Nanobody variants against methionyl-tRNA formyltransferase

Target, methionyl-tRNA formyltransferase from Alphaproteobacteria: MTGKYWLTALIPAPGAWCEADLGQGPVRLKVLFSELTDHATIAVPGAAIDDRLSIACGDGRVVRLLRLQKPGGKPLSAQDFLAGTPLPEGTQLS

Starting nanobody (numbered sequentially, not by an antibody scheme): QVQLQESGGGLVQPGGSLRLSCAASGSSISNYDVGWYRQAPGKQRELVAAIFSSGVPVYADSVKGRFTISRDNAKNTVYLQMNSLKPEDTAVYYCTALDTTTGTQYWGQGTQVTVSS

Here is the predicted structure of the unmutated complex.
Amino acid sequence: MTGKYWLTALIPAPGAWCEADLGQGPVRLKVLFSELTDHATIAVPGAAIDDRLSIACGDGRVVRLLRLQKPGGKPLSAQDFLAGTPLPEGTQLS
Amino acid sequence: QVQLQESGGGLVQPGGSLRLSCAASGSSISNYDVGWYRQAPGKQRELVAAIFSSGVPVYADSVKGRFTISRDNAKNTVYLQMNSLKPEDTAVYYCTALDTTTGTQYWGQGTQVTVSS
Repeated sequence: MTGKYWLTALIPAPGAWCEADLGQGPVRLKVLFSELTDHATIAVPGAAIDDRLSIACGDGRVVRLLRLQKPGGKPLSAQDFLAGTPLPEGTQLS
Repeated sequence: QVQLQESGGGLVQPGGSLRLSCAASGSSISNYDVGWYRQAPGKQRELVAAIFSSGVPVYADSVKGRFTISRDNAKNTVYLQMNSLKPEDTAVYYCTALDTTTGTQYWGQGTQVTVSS
């Protein structure tokens, strides 16, 4: 997957994979559930705009990721995922 | 209700440096995301760098390590420091600011950067 999910706020089917650049190598994650927010941002597709999994899209809209899964792990809420795998503001998802 | 004025463009040799400024007036940009886009003749406008209202920067892969974006909210100004310039950096550079509460996006008129020997 080339990371085209973030070109618009139209979310891919549940279970799509992406990668987060955390500076120590990519971390693969599966997006299981997300929602469109009413927040606006500069269109920097795939950029985390906060530390709570709000992701900028190419159309200027923001999607919040609500459930995620690492390879081989169990599905986690955003809060539980972040407790084990912090994703700082500015992290690029692809 | 925000006006953006770019400055700092010009002609520079490869390997040189320029610092672009984007001065905002009309409103404080403290709650705005601010970015730089560039457009070369015959090409699509592309993101160069952005700095979120939080102060966190992001960069296009083509400029990482060479360009630095920063903001000075007291001066209502955003800067783009461009080092190690290459001919492929030649473009008109546009500043943009987006009000994160309303989604309204403002654009400057652009400043020409030309990198040529």

All structures and binding outcomes here are computer predictions, not measurements.

1. How does the nanobody's CDR2 swap A50->G compare with the template, meaning the best design so far? Result: It ranks lower, so the starting design remains the template. A50 rests against the target's I42, while the glycine variant cannot be placed with confidence. Even one methyl group seems to matter beside this hydrophobic side chain.

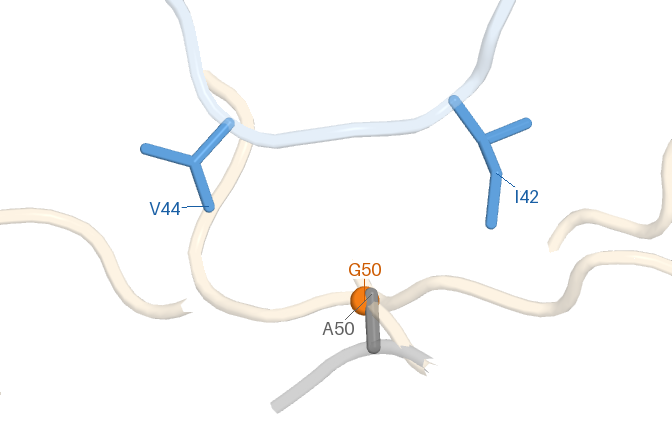
A50->G near target I42 and V44, with the old side chain gray, the new one orange and target residues blue. Throughout, dashed lines are the polar contacts of just the one model drawn; a bond that most other predictions lack is treated as absent in the text.

2. What follows from V56->F/P57->L in CDR2? Result: The variant is a poorer predicted binder. V56 only grazes target E89 and G90, and P57 makes no lasting contact. The variant has no reliable pose. Added bulk or the loss of proline's rigidity could disturb the loop, but the swaps cannot be judged separately.

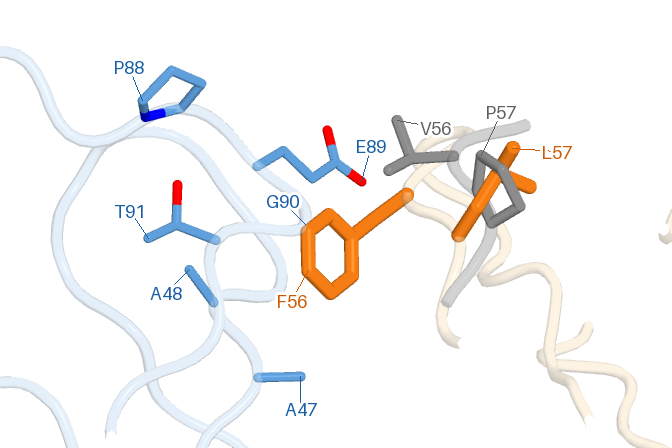
V56->F/P57->L laid onto the earlier pose, near target A47, A48 and P88 to T91.

3. How does S54->H/V58->L, also in CDR2, fare? Result: The pair is predicted to destabilize the complex. In the template, S54 hydrogen-bonds to target E89 and V58 lies against target V44. Both replacements are larger, and the variant's position is uncertain. Either a disrupted hydrogen bond or crowding could be responsible.

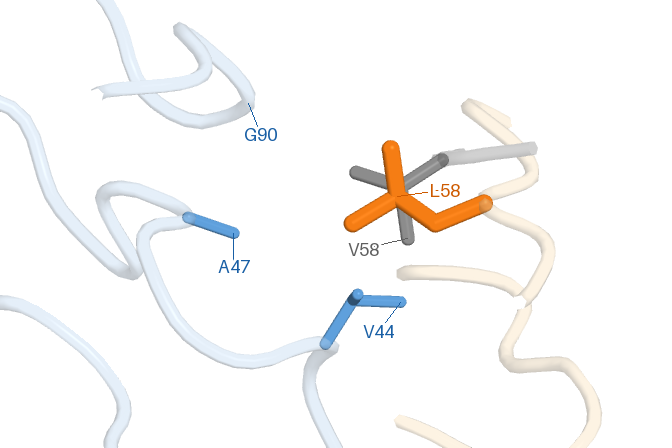
The V58->L swap near target V44, A47 and G90.

4. Where does the CDR1 swap G35->Y rank? Result: Below the template. G35 just brushes the target's I42, and with tyrosine no dependable arrangement emerges. The space that glycine leaves may be too small for an aromatic ring.

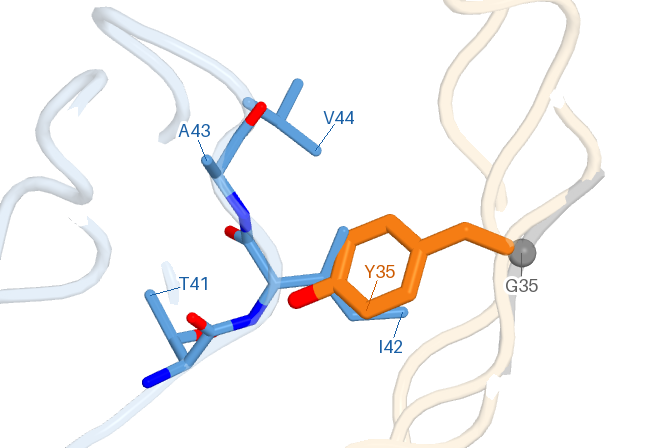
G35->Y laid onto the earlier pose, near target T41 to V44.

5. What does L98->V do in CDR3? Result: It gives a poorer predicted binder. L98 lies across target A40, T41 and I42, whereas the valine variant finds no convincing fit. Valine is also hydrophobic, but it is shorter and branches nearer the backbone, so it probably cannot cover the same stretch.

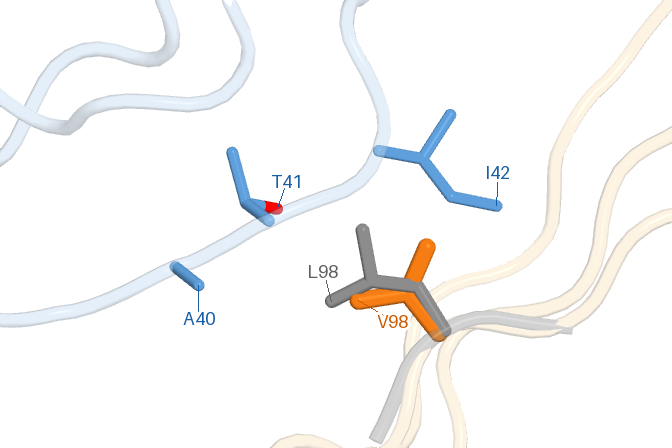
L98->V laid onto the earlier pose, near target A40, T41 and I42.

6. What is the effect of G103->D in CDR3? Result: It is predicted to stabilize the complex, and this variant becomes the template. G103 hardly reaches target A40. D103 sits against target H39 and A40 and hydrogen-bonds to the A40 backbone. Loops often leave backbone groups exposed, and a short polar side chain pairing with one plausibly anchors CDR3.

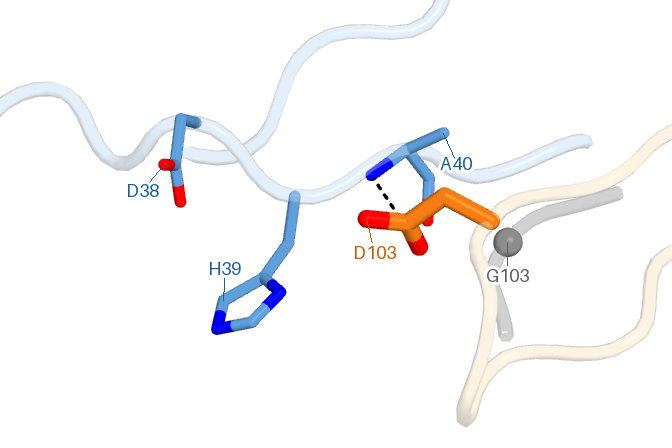
G103->D, with the old binder laid onto the new pose, near target D38, H39 and A40.

7. How does V58->Y in CDR2 compare? Result: It ranks far lower. In the current template, V58 nestles against target A43, V44 and G90. The tyrosine variant has no trustworthy pose, which suggests that a large ring does not fit between these target loops.

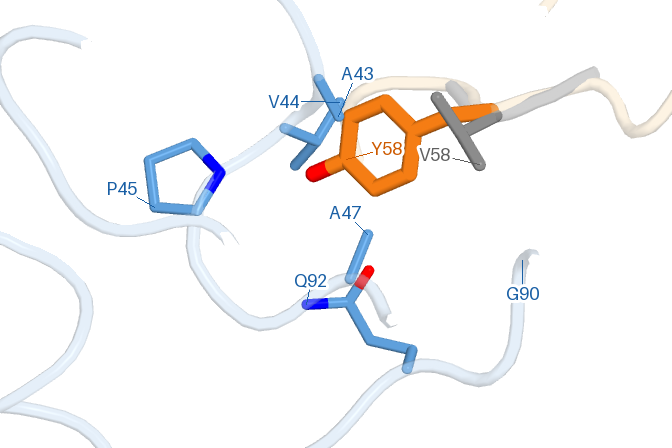
V58->Y laid onto the earlier pose, near target A43, V44, P45, A47, G90 and Q92.

8. What happens with V34->W in CDR1? Result: The variant is a much poorer predicted binder. V34 has only a glancing contact with target I42, and the tryptophan variant cannot be positioned reliably. That small contact hardly explains the drop. This position usually points into a nanobody's core, where tryptophan could distort the fold.

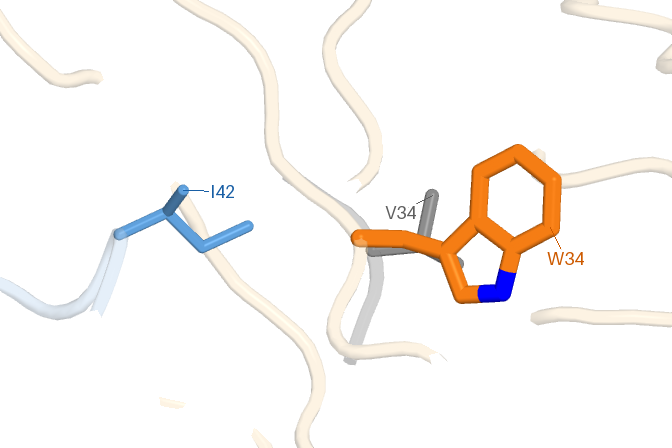
V34->W near target I42.

9. How does the CDR2 swap F52->W fare? Result: It is predicted to destabilize the complex greatly. F52 fits against target A43, I49 and E89, while the variant settles into no clear pose. Tryptophan keeps the aromatic character, so its larger double ring is the likely difficulty.

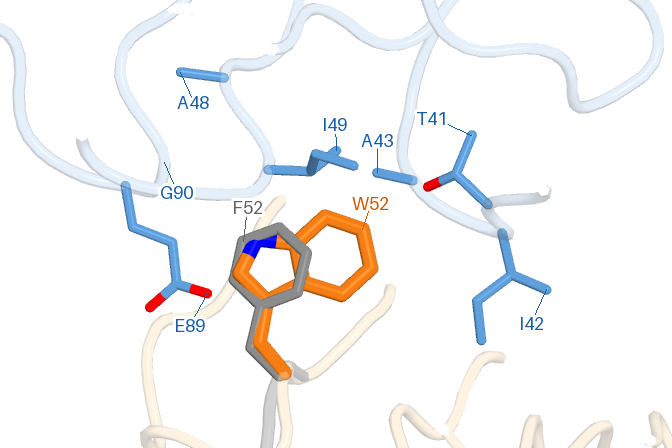
F52->W laid onto the earlier pose, near target T41 to A43, A48, I49, E89 and G90.

10. Where does F52->R/D103->F, spanning CDR2 and CDR3, rank? Result: Far below the template. The swaps remove the ring that meets target A43, I49 and E89, along with the aspartate bonded to the target's A40 backbone. The resulting placement is unreliable. Arginine could in principle pair with E89, but nothing here shows that, and neither swap can be blamed alone.

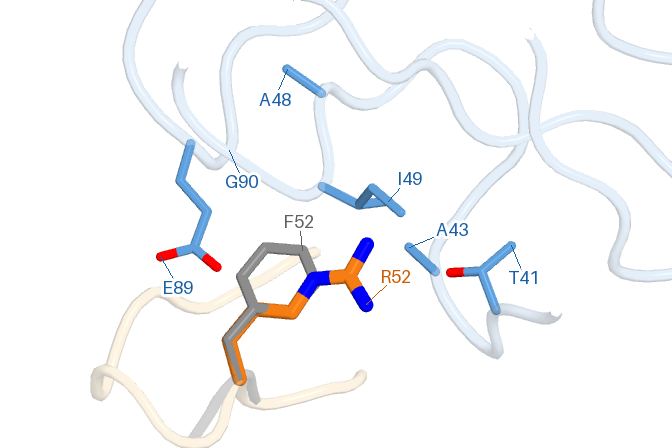
The F52->R swap laid onto the earlier pose, near target T41, A43, A48, I49, E89 and G90.

11. What does D33->F do in CDR1? Result: It yields a much poorer predicted binder. D33 lies against target I42, and the phenylalanine variant has no well-defined pose. A hydrophobic ring might seem a natural partner for isoleucine, but there may be too little room for it.

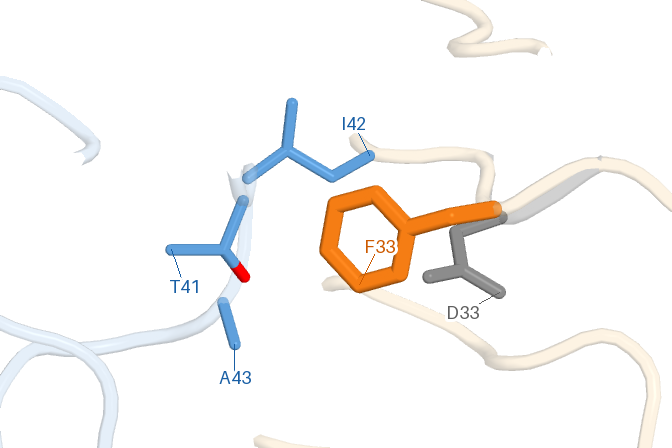
D33->F laid onto the earlier pose, near target T41, I42 and A43.

12. How does G35->L in CDR1 fare together with Q105->I in CDR3, written G35->L/Q105->I? Result: The variant ranks far lower. In the template, G35 skims target I42 and Q105 presses against it. With both swaps, no credible fit is found. Crowding at 35 would agree with the tyrosine variant, though I105 may also contribute.

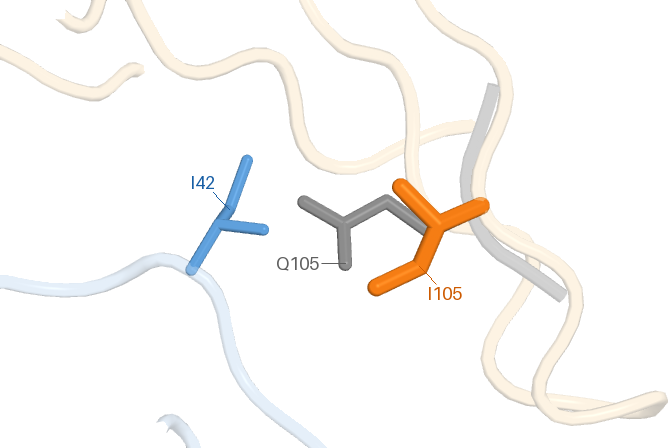
The Q105->I swap laid onto the earlier pose, near target I42.

13. What follows from F52->L in CDR2? Result: The swap is predicted to destabilize the complex. Of phenylalanine's partners on the target, leucine keeps E89 but loses A43 and I49. Elsewhere, the nanobody's V58, D103 and Q105 lose their packing against target G90, H39 and I42, respectively. With tryptophan also ranking lower, the site appears to want phenylalanine's particular size and shape.

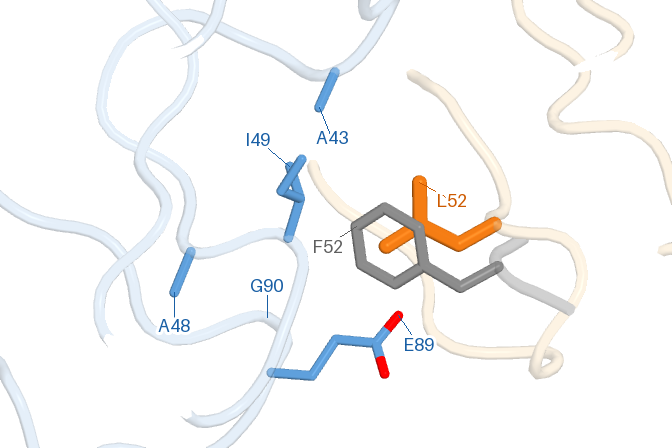
F52->L near target A43, A48, I49, E89 and G90.

14. How does F52->H/T96->E, in CDR2 and CDR3, compare? Result: It is a far poorer predicted binder. The template sets F52 against target A43, I49 and E89, and T96 against target I42, while the variant's pose is unresolved. A polar ring near I49 and a charge near I42 could each be costly, but their effects are not separated.

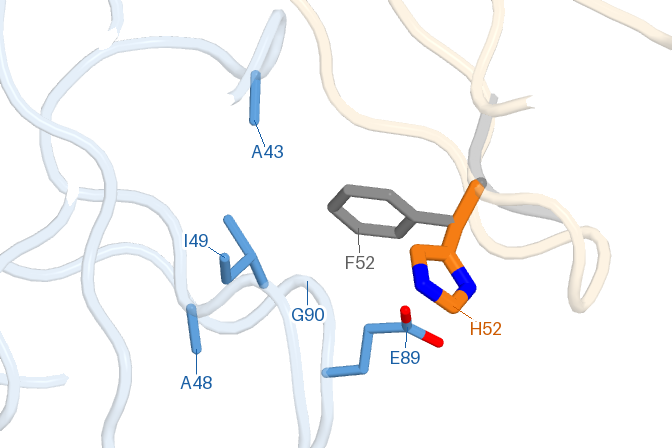
The F52->H swap laid onto the earlier pose, near target A43, A48, I49, E89 and G90.

15. What is the effect of G35->W/V58->M, in CDR1 and CDR2? Result: The pair ranks far lower. G35 sits at the edge of target I42, and V58 contacts target A43, V44 and G90. The variant cannot be located confidently on the target. Tyrosine alone ranks lower at each position, so excess bulk at either is plausible.

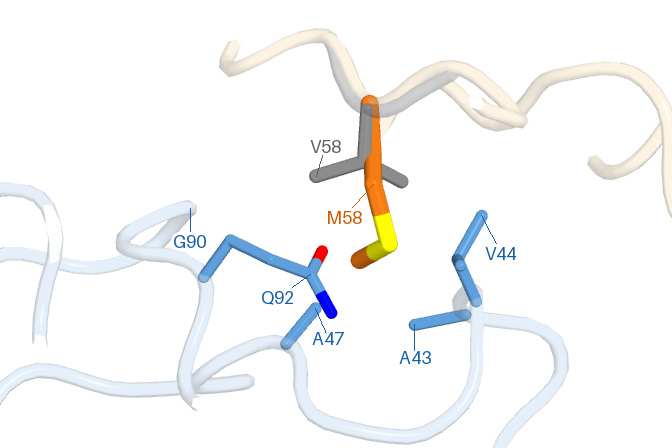
The V58->M swap laid onto the earlier pose, near target A43, V44, A47, G90 and Q92.

16. Where does V58->N in CDR2 rank? Result: Higher, and it joins D103 in a new template. Like valine, asparagine packs against target A43 and V44, and it adds a hydrogen bond to the V44 backbone. Packing on target G90 is lost, as is that of the nanobody's Q105 on target I42. The new bond, made with little extra bulk, seems to outweigh these losses.

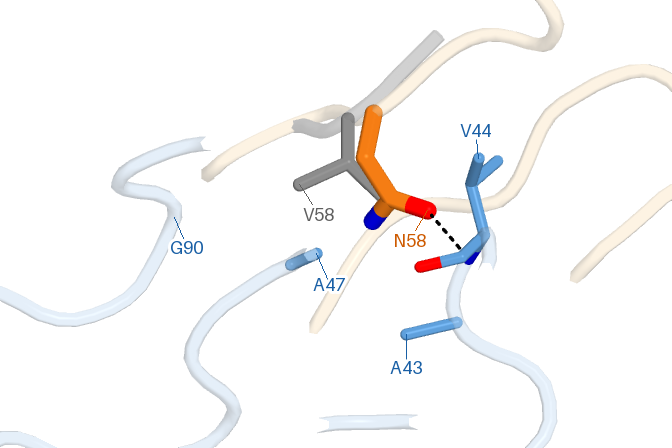
V58->N near target A43, V44, A47 and G90.

17. What does N58->G do in CDR2? Result: The variant is a poorer predicted binder. Glycine gives up the hydrogen bond and the packing on target A43 and V44, leaving only a faint touch on V44. The nanobody's A50 also loses its contact with target I42. Position 58 apparently needs a side chain that is compact yet reaches the loop.

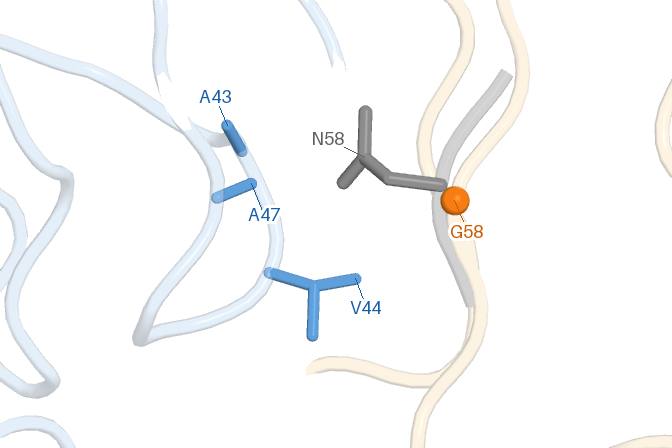
N58->G near target A43, V44 and A47.

18. How does G35->A/V56->K, in CDR1 and CDR2, fare? Result: It is predicted to destabilize the complex severely. G35 only lightly meets target I42, as V56 does target E89 and G90, and the variant lacks a dependable pose. Lysine's opposite charge to E89 brings no evident benefit. Even a methyl at 35 may be too much, but these light contacts do not reveal which swap is responsible.

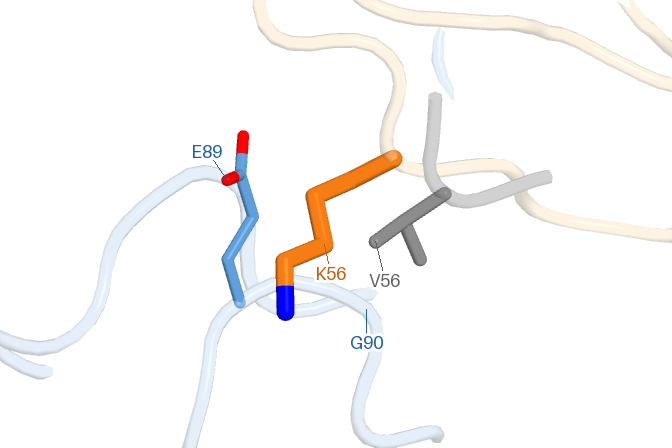
The V56->K swap near target E89 and G90.

19. What happens with T96->S/T101->G in CDR3? Result: The variant ranks higher and becomes the template. T96 packs against target I42, whereas S96 scarcely meets it, and neither residue at 101 makes a steady contact. The nanobody's Q105 and framework residues Y37 and L47 now pack against I42, while its D33 no longer does. Serine may give I42 room to settle, or glycine may relax CDR3, so the credit belongs to the pair.

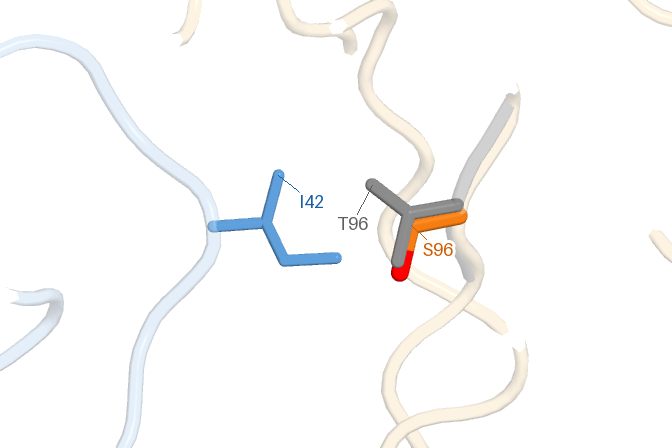
The T96->S swap near target I42.

The best design overall carries V58->N/T96->S/T101->G/G103->D. It ranks far higher than the start, and its interface is predicted with confidence.

Final nanobody: QVQLQESGGGLVQPGGSLRLSCAASGSSISNYDVGWYRQAPGKQRELVAAIFSSGVPNYADSVKGRFTISRDNAKNTVYLQMNSLKPEDTAVYYCSALDTGTDTQYWGQGTQVTVSS

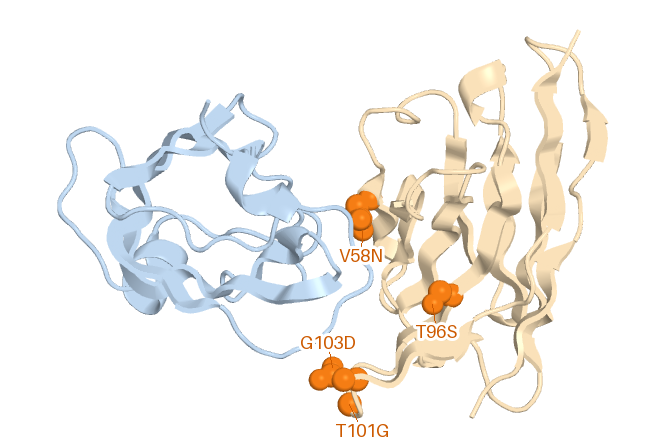
The final complex, with the target pale blue, the nanobody pale orange and the side chains that differ from the start as orange spheres.

The predictions favor a binder that surrounds the target's I42, here with the nanobody's Y37, L47, A50, L98 and Q105. Position 50 benefits from alanine's methyl, and 98 from leucine's reach across target A40 to I42, while L47 also covers target A43 and V44. Phenylalanine is the preferred residue tried at 52, against target A43, I49 and E89. Short polar side chains supply the hydrogen bonds: S54 to target E89, N58 to the target's V44 backbone and D103 to its A40 backbone. Serine at 96 and glycine at 101 are favored together.

The predictions argue against large rings at nanobody positions 33, 34, 35 and 58, and against trimming A50, F52, N58 or L98. Glycine is the safest choice at 35, although most alternatives there come paired with another swap. Overall, this target appears to reward closely fitted packing and hydrogen bonds to its loop backbone more than added hydrophobic bulk.